User: The target is a DUF1311 domain-containing protein from Pseudomonas.

Target sequence: MKSVIAGSMLALSSQAMAGSECGQFISDVDIIECVTQESERADARLDDTFQSLLDELESQGQNNPHALEARELLIRAQNQWAAFRKTDCDAQFALDQGGSVRLPAYQFCMIDHAQQREQQLEGFID

Starting binder: MSEAERAEEEIRELLAELKKKDIGVGKSANRLFRYIIRFMEVEGEPNVPILAALIYQIKSLLEQ

The predicted pose of the binder on its target:
């Protein structure tokens, strides 16, 4: 969809949003561009969930020092998880013989891990 | 039959062809397809654009 800019700048040239959006160029899109967008979305959702959890534990920490301890441990756990995810997907990438689909499969490995971690964190307080 | 279901059927047919041509590349493309299926299951909705991108990529691999 083309947007008309009301300002005095470049109203005649519409720019796509930063980064390609999957679905804009469906017939001509390299799957890597689609998967990159989905990877960024999955990582952003995970970060939102993680920050919300940290904020909740900080709030609980006003009356419960164990919540503050859990918060600090979760920060460490998230850093360790990120390193694990990368190494785990690097191992799949090293084994993968798929040519041009090798990188998209790597990116989905990263997405799959992010989605699993998001579900784990959503269940942490429930 | 939905557009997503038609796309998935087409991908299965193309993967069968790709595996015949090159078993290693075919297995890799099938892994990517399985990831996409899982991704859509977690999201709770079909994603026709990403299925179409995979169709395009597999057809390109078949032409190599």
């Amino acid at each position: 969809m083309k947007s008309v800019i009301a300002g005095s700048m470049l109203a005649l040239s519409s720019q796509a949003m930063a980064g390609s959006e999957c679905g804009q160029f469906i017939s001509d899109v390299d799957i890597i561009e689609c998967v990159t967008q989905e990877s960024e979305r999955a990582d952003a959702r995970l970060d939102d969930t993680f920050q919300s959890l940290l904020d909740e534990l900080e709030s609980q920490g006003q009356n419960n020092p164990h919540a503050l301890e859990a918060r600090e441990l979760l920060i460490r756990a998230q850093n360790q998880w990120a390193a694990f995810r990368k190494t785990d997907c690097d191992a799949q990438f090293a084994l993968d013989q798929g040519g041009s689909v090798r990188l998209p499969a790597y990116q989905f490995c990263m997405i799959d891990h992010a989605q699993q971690r998001e579900q784990q964190l959503e269940g942490f307080i429930d | 039959m939905s557009e997503a279901e038609r796309a998935e059927e087409e991908i299965r047919e193309l993967l069968a062809e790709l595996k015949k041509k090159d078993i290693g590349v075919g297995k890799s493309a099938n892994r990517l397809f399985r990831y996409i299926i899982r991704f859509m299951e977690v999201e709770g909705e079909p994603n026709v654009p990403i299925l179409a991108a995979l169709i395009y990529q597999i057809k390109s691999l078949l032409e190599q």

Advisor: All structures and effects here are computed by structure prediction, with nothing measured in a lab.

User: The first mutant changes the binder's serine 2 to threonine and alanine 52 to lysine. Neither original residue steadily touches the target. What happens?

Advisor: The pair is predicted to strengthen binding and becomes the working design. Neither new residue makes steady contact, though the binder's Val25 and Ser28 now pack against the target's Gln97, and Ser28 against its Asp96 too. Any benefit seems indirect.

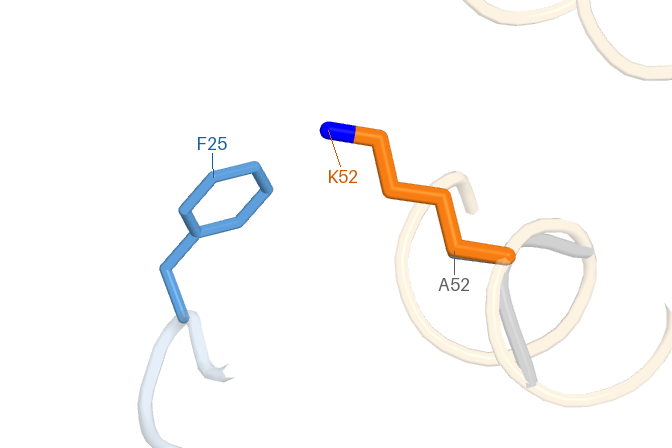
Alanine 52 to lysine near target Phe25, with the old side chain gray, the new one orange and target residues blue. Dashes in these pictures mark polar contacts in a single prediction; a bond that most other predictions lack is treated as absent in the text.

User: What about glutamate 10 to arginine with phenylalanine 39 to glutamine? Glu10 has no steady partner, while Phe39 packs against the target's Glu38, Phe108 and Ile111.

Advisor: This is predicted to weaken binding sharply, leaving no reliable placement for the binder. Polar glutamine probably suits that largely hydrophobic patch poorly, though the charge reversal could contribute.

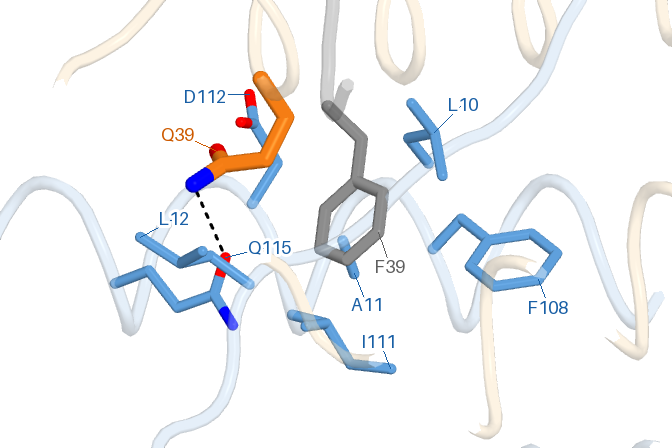
Phenylalanine 39 to glutamine, with target Phe108 and Ile111.

User: Suppose phenylalanine 39 to glutamine comes with valine 42 to phenylalanine. Val42 rests against the target's Gln115.

Advisor: Again the mutant is predicted to weaken binding greatly, and its position is uncertain. The shared edit casts suspicion on losing Phe39, for which a ring one helical turn away apparently cannot compensate.

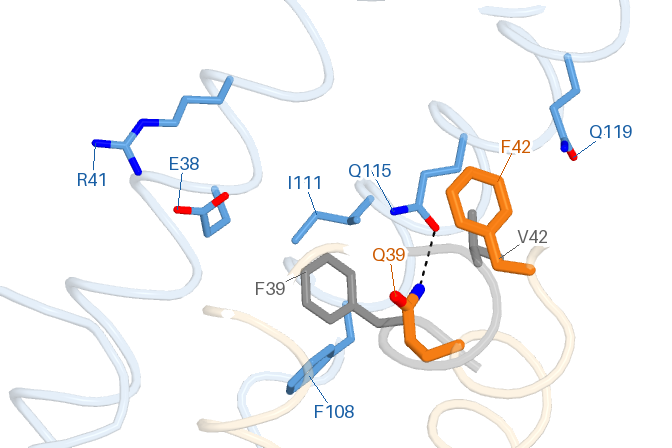
Phenylalanine 39 to glutamine and valine 42 to phenylalanine, with target Phe108, Ile111 and Gln115.

User: And valine 42 to phenylalanine with tyrosine 56 to glutamine? Tyr56 lies against the target's Asp28.

Advisor: Together they are predicted to weaken binding substantially. Phe42 reaches the target's Gln115 and Gln119, and Gln56 meets its Ile26. The binder gains contacts around the target's Val35 and Glu38, but loses Val25's packing and Ser28's hydrogen bond to target Asp96. Either edit could cause that trade.

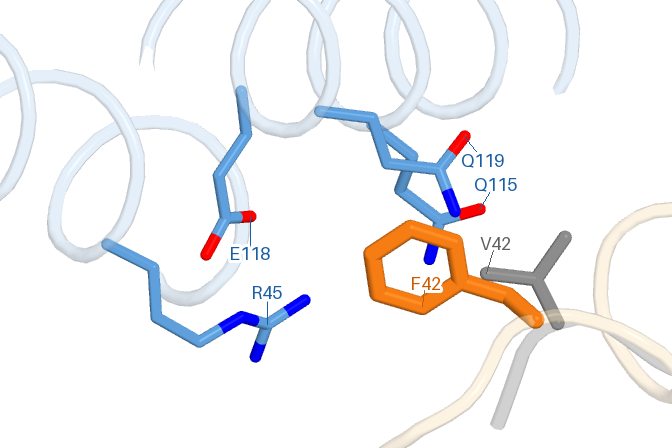
Valine 42 to phenylalanine, with target Gln115 and Gln119.

User: Now tyrosine 56 to glutamine is paired with glutamate 45 to lysine, at a loop position without steady contact.

Advisor: The combination is predicted to weaken binding severely, and no convincing complex forms. Losing Tyr56 is the common thread, suggesting that its broad ring matters.

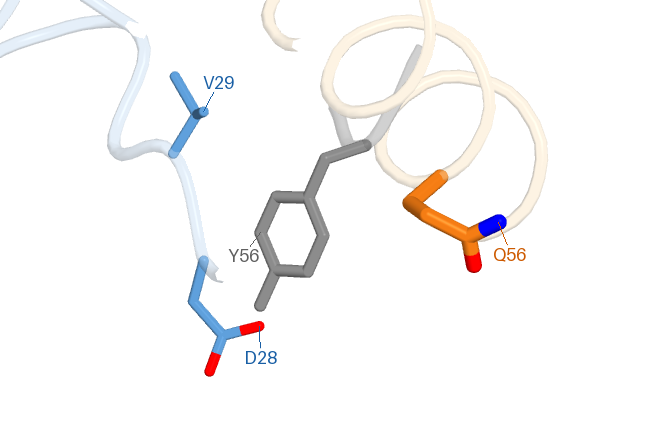
Tyrosine 56 to glutamine, with target Asp28 and Val29.

User: How about tyrosine 56 to phenylalanine with glycine 24 to lysine? Gly24 only grazes the target's Gln97.

Advisor: These are predicted to weaken binding markedly. The binder shifts, Lys24 finds no steady partner, and Phe56 just brushes the target's Ile26 and Ile31. Val25's packing and Ser28's hydrogen bond to target Asp96 disappear. The tyrosine hydroxyl may matter, or position 24 may need to stay small.

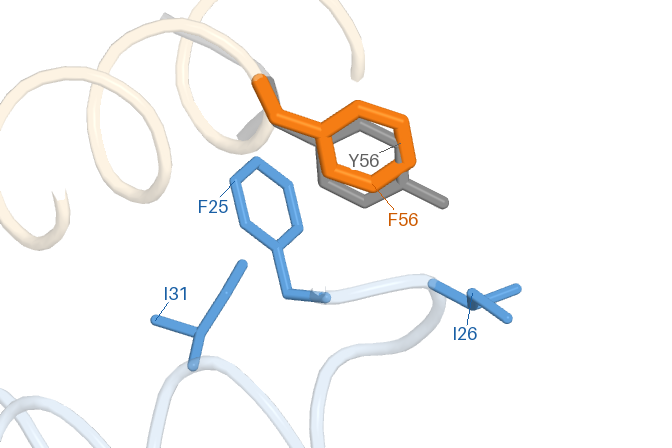
Tyrosine 56 to phenylalanine, with target Phe25, Ile26 and Ile31.

User: Take tyrosine 35 to valine and arginine 38 to histidine. Tyr35 hydrogen-bonds to the target's Gln92 and packs on its Phe108, Cys109 and Asp112. Arg38 forms a salt bridge with that aspartate.

Advisor: They are predicted to weaken binding greatly, with no dependable pose. Valine is short and cannot make the hydrogen bond, and histidine is mostly uncharged, so both plausibly hurt.

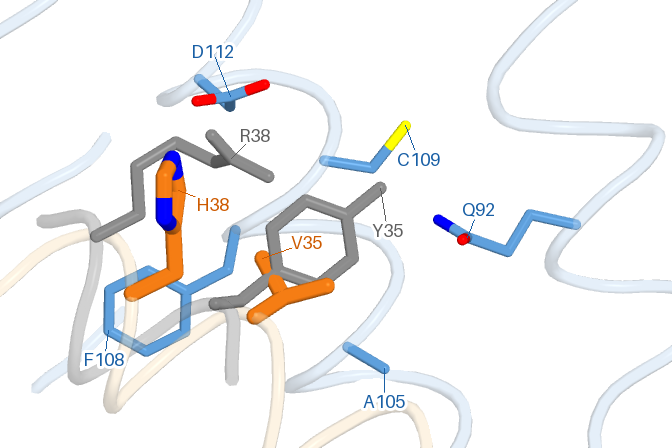
Tyrosine 35 to valine and arginine 38 to histidine, with target Gln92, Phe108 and Asp112.

User: What of isoleucine 23 to proline and glutamine 57 to isoleucine? Ile23 has no steady contact, and Gln57 packs against the target's Ile31.

Advisor: This mutant is predicted to strengthen binding, so both edits enter the working design. Ile57 packs on the target's Ile31 and Ser100, plausibly a better hydrophobic match. Pro23 makes no steady contact but might stabilize the start of the second helix, so the credit remains unassigned.

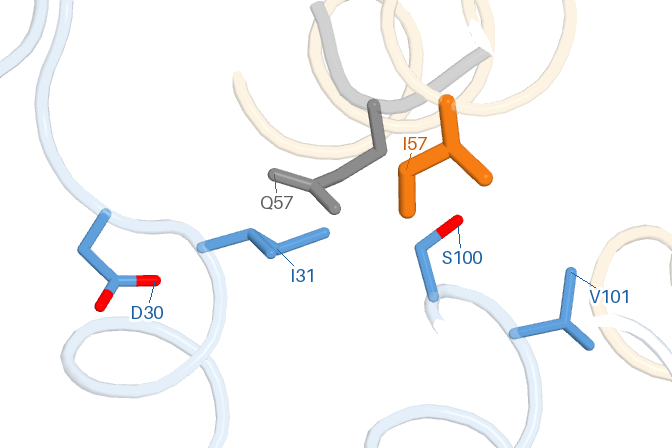
Glutamine 57 to isoleucine, with target Ile31, Ser100 and Val101.

User: Then comes isoleucine 57 to glutamine, alongside glutamate 43 to glutamine. Glu43 makes a salt bridge with the target's Arg45 and a hydrogen bond with its Gln115.

Advisor: The pair is predicted to weaken binding considerably. Gln43 merely skims the target's Glu38, while Gln57 hydrogen-bonds to its Ser100 and packs on its Val101. Earlier working designs tolerate Gln57, so the lost charge at 43 probably contributes.

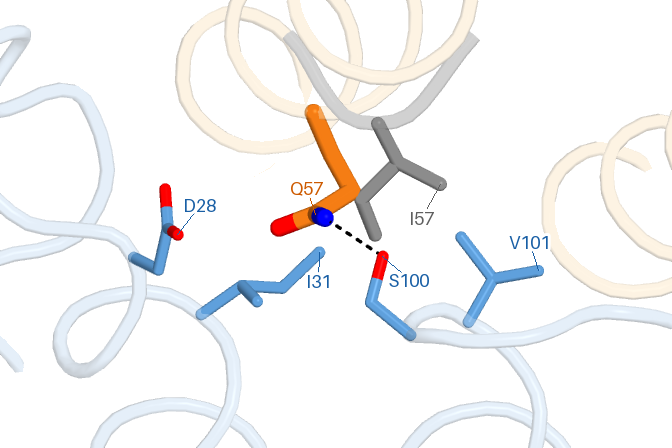
Isoleucine 57 to glutamine, with target Ile31, Ser100 and Val101.

User: What if leucine 32 to phenylalanine accompanies tyrosine 35 to valine? Leu32 sits among the target's Val101, Pro104, Ala105 and Phe108.

Advisor: That is predicted to weaken binding drastically, and the binder has no clear placement. Phenylalanine may crowd the hydrophobic pocket, but Val35 is already suspect and could suffice.

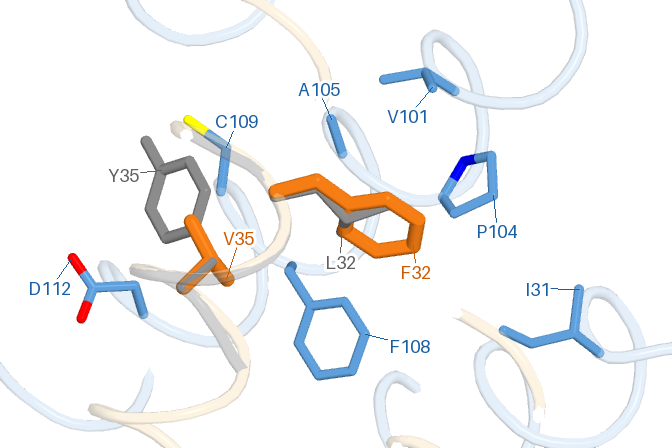
Leucine 32 to phenylalanine and tyrosine 35 to valine, with target Pro104, Ala105 and Phe108.

User: Consider serine 28 to glutamate with phenylalanine 39 to leucine. Ser28 hydrogen-bonds to the target's Asp96 and the backbone of its Gln97.

Advisor: These edits are predicted to weaken binding sharply, with the pose unresolved. Glutamate would bring bulk and negative charge beside an aspartate, and leucine may cover the target's Phe108 and Ile111 less well than a ring.

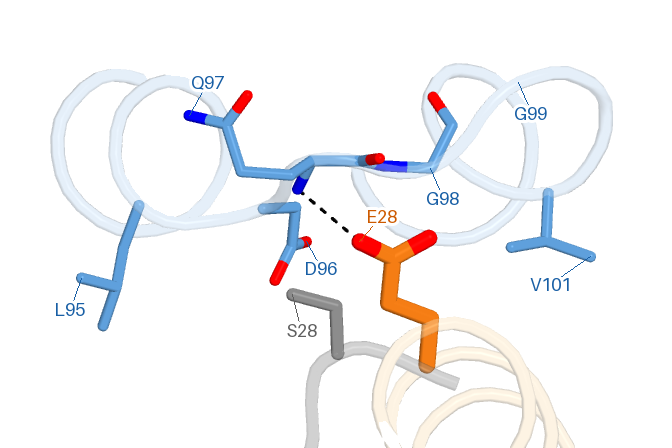
Serine 28 to glutamate, with target Asp96, Gln97 and Gly98.

User: And arginine 31 to asparagine with isoleucine 57 to glycine? Arg31 packs on the target's Gln92 and forms a salt bridge with its Asp96, while Ile57 touches its Ile31 and Ser100.

Advisor: The mutant is predicted to weaken binding heavily and lacks a trustworthy pose. Asparagine cannot keep the salt bridge, while glycine removes packing and may loosen the third helix.

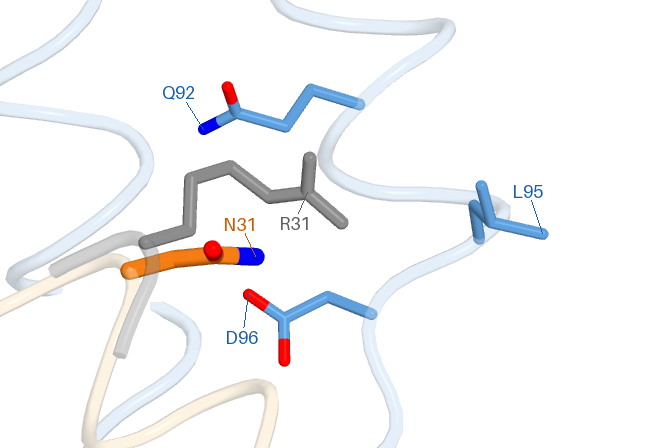
Arginine 31 to asparagine, with target Gln92, Leu95 and Asp96.

User: What about arginine 31 to tyrosine and arginine 38 to tyrosine? They pair with the target's Asp96 and Asp112, respectively.

Advisor: Replacing both is predicted to weaken binding greatly, leaving the docking uncertain. Tyrosine offers size and hydrogen bonding, but those aspartates seem to want positive charge.

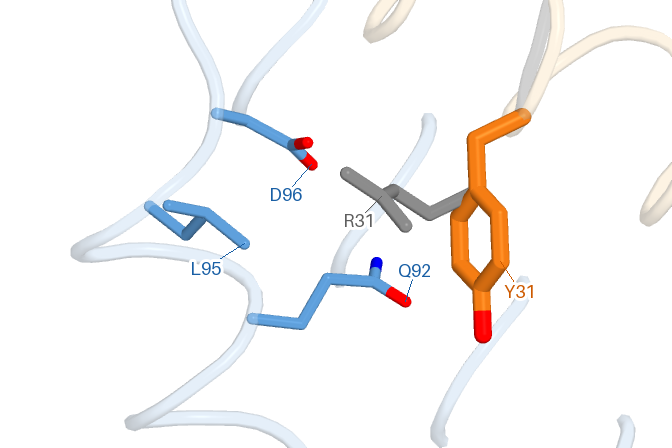
Arginine 31 to tyrosine, with target Gln92, Leu95 and Asp96.

User: Next is valine 25 to isoleucine with valine 42 to phenylalanine. Val25 contacts the target's Gln97 and Gly98, and Val42 its Gln115.

Advisor: Predicted binding stays about the same, and neither edit is kept. Ile25 retains the same partners, and Phe42 adds the target's Gln119. Both positions apparently accept more bulk, which points toward the edits at 39 and 56 in the earlier Phe42 mutants.

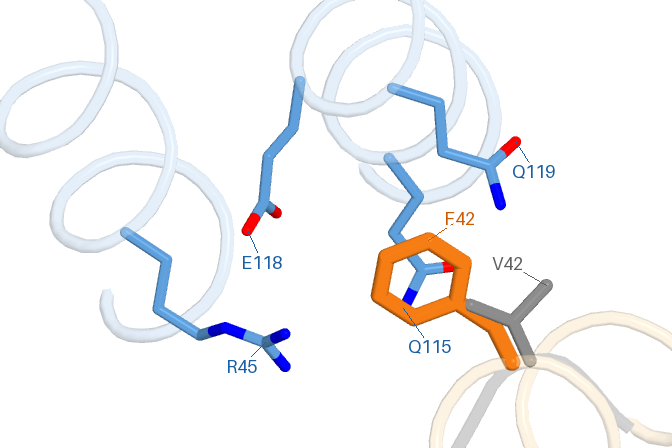
Valine 42 to phenylalanine, with target Arg45, Gln115 and Gln119.

User: How do isoleucine 36 to lysine and leucine 61 to glutamine fare? Ile36 packs on the target's Phe108, and Leu61 lightly touches its Gly98, Ser100 and Val101.

Advisor: They are predicted to weaken binding severely, and no credible pose emerges. Burying lysine against the target's Phe108 would be costly, and either polar replacement might disturb the binder's own core.

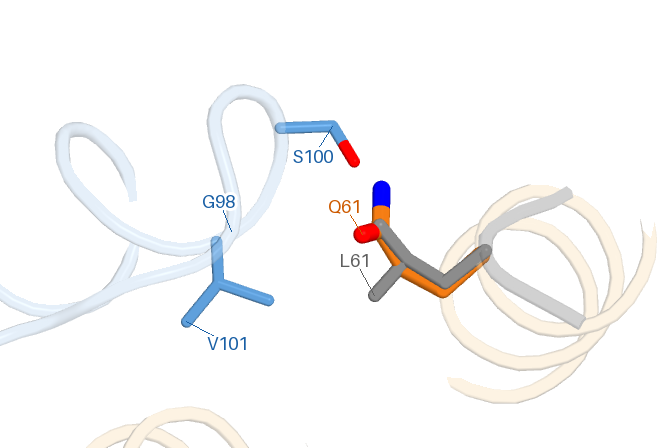
Leucine 61 to glutamine, with target Gly98, Ser100 and Val101.

User: And aspartate 22 to tyrosine with proline 49 to glycine? Asp22 grazes the target's Gln97, and Pro49 rests on its Cys22.

Advisor: This pairing is predicted to weaken binding substantially, without a settled placement. Glycine may remove both packing and rigidity from the third helix, though a bulky tyrosine in the loop could also interfere.

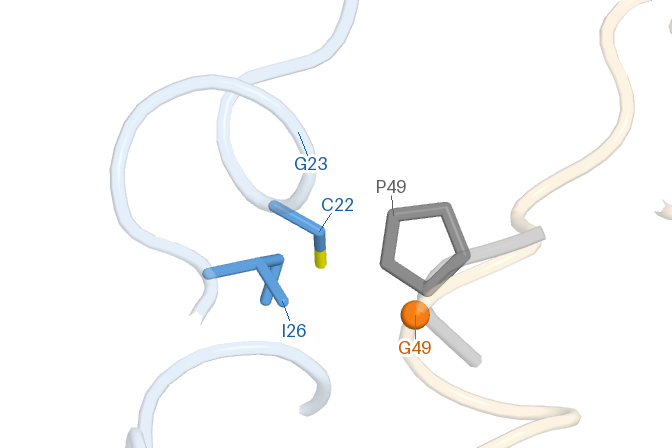
Proline 49 to glycine, with target Cys22, Gly23 and Ile26.

User: What about lysine 19 to glutamate and tyrosine 35 to arginine? Lys19 has no steady partner, while Tyr35 touches the target's Gln92, Phe108, Cys109 and Asp112.

Advisor: The two are predicted to strengthen binding and join the working design. Arg35 preserves the hydrogen bond to the target's Gln92 and the packing on its Phe108 and Cys109, and adds a salt bridge to its Asp112. Unlike valine, arginine offers reach and complementary charge. That is the likely explanation, although Glu19, with no steady contact, is not tested separately.

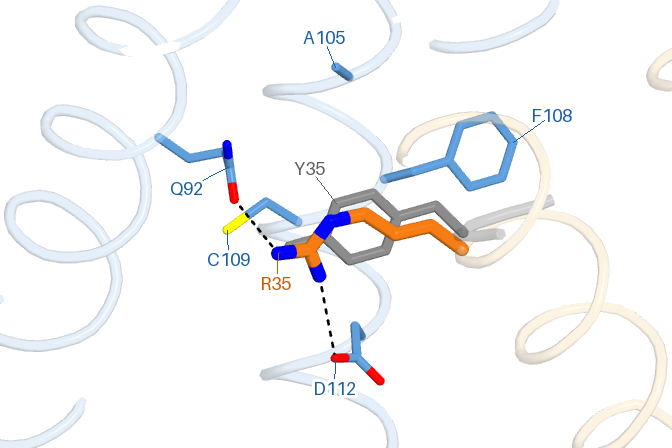
Tyrosine 35 to arginine, with target Gln92, Phe108, Cys109 and Asp112.

User: Suppose the edits are arginine 38 to glutamate and tyrosine 56 to leucine. Arg38 pairs with the target's Asp112, and Tyr56 now covers its Ile26, Ser27 and Ile31.

Advisor: The result is predicted to weaken binding sharply, with no reliable pose. Glutamate probably repels the aspartate, and leucine lacks tyrosine's ring and hydroxyl.

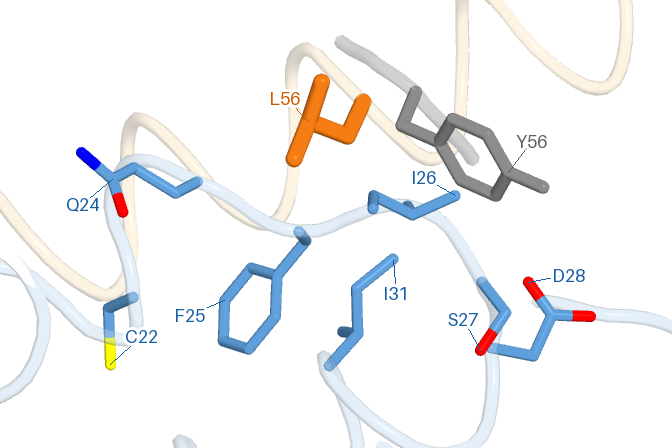
Tyrosine 56 to leucine, with target Ile26, Ser27 and Ile31.

User: And phenylalanine 39 to glutamine together with tyrosine 56 to glutamine, at the target's Phe108 and Ile26 patches, respectively?

Advisor: This is predicted to weaken binding greatly. Gln39 hydrogen-bonds to the target's Glu38 and still touches its Phe108, but loses its Ile111. Gln56 only brushes the target's Phe25 and Ile31. The new hydrogen bond apparently cannot repay the lost aromatic packing.

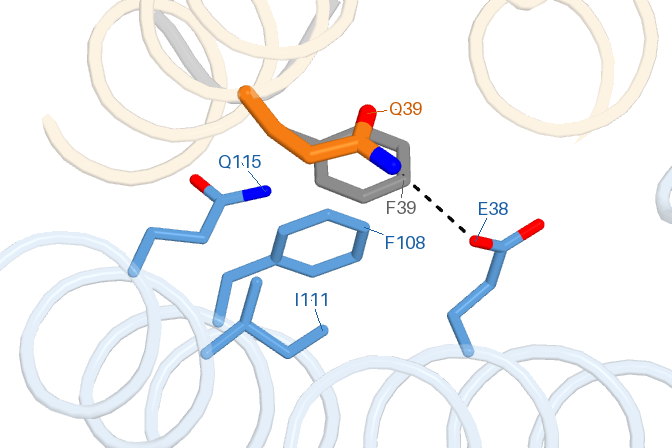
Phenylalanine 39 to glutamine, with target Glu38, Phe108 and Ile111.

User: Which design comes out best, and what does this target want?

Advisor: The best carries Thr2, Glu19, Pro23, Arg35, Lys52 and Ile57, and is predicted to bind far more strongly than the start, with a confidently modelled interface.

Its sequence: MTEAERAEEEIRELLAELEKKDPGVGKSANRLFRRIIRFMEVEGEPNVPILKALIYIIKSLLEQ

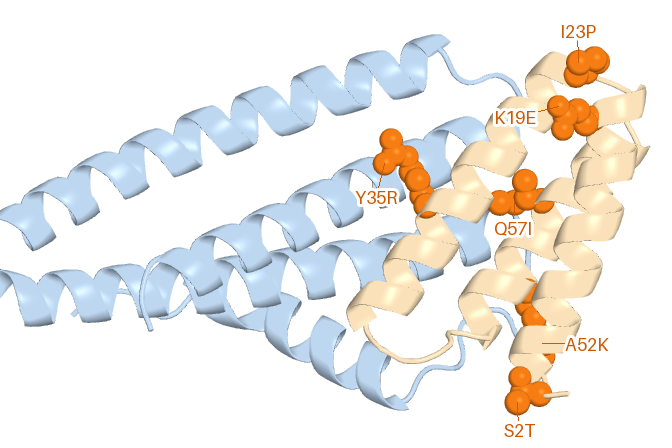
The final complex, with the target pale blue, the binder pale orange and the changed side chains as orange spheres.

The predictions favor a hydrophobic center, with the binder's Leu32, Ile36, Phe39 and Ile50 around the target's Phe108. Beside it they favor matched charges: binder Arg31 for target Asp96, Arg35 and Arg38 for target Asp112, and Glu43 for target Arg41 and Arg45. A small hydrogen-bonding residue, Ser28, suits the target's Asp96 and Gln97. On the binder's third helix, Pro49 meets target Cys22, while Tyr56 and Ile57 cover target Ile31. Positions 25 and 42 appear to accept larger hydrophobic side chains without gain.

Because the edits come in pairs, individual roles are inferred. Still, the predictions argue against polar residues in the center, a short side chain at 35, removing or reversing the paired charges, and replacing Phe39 or Tyr56.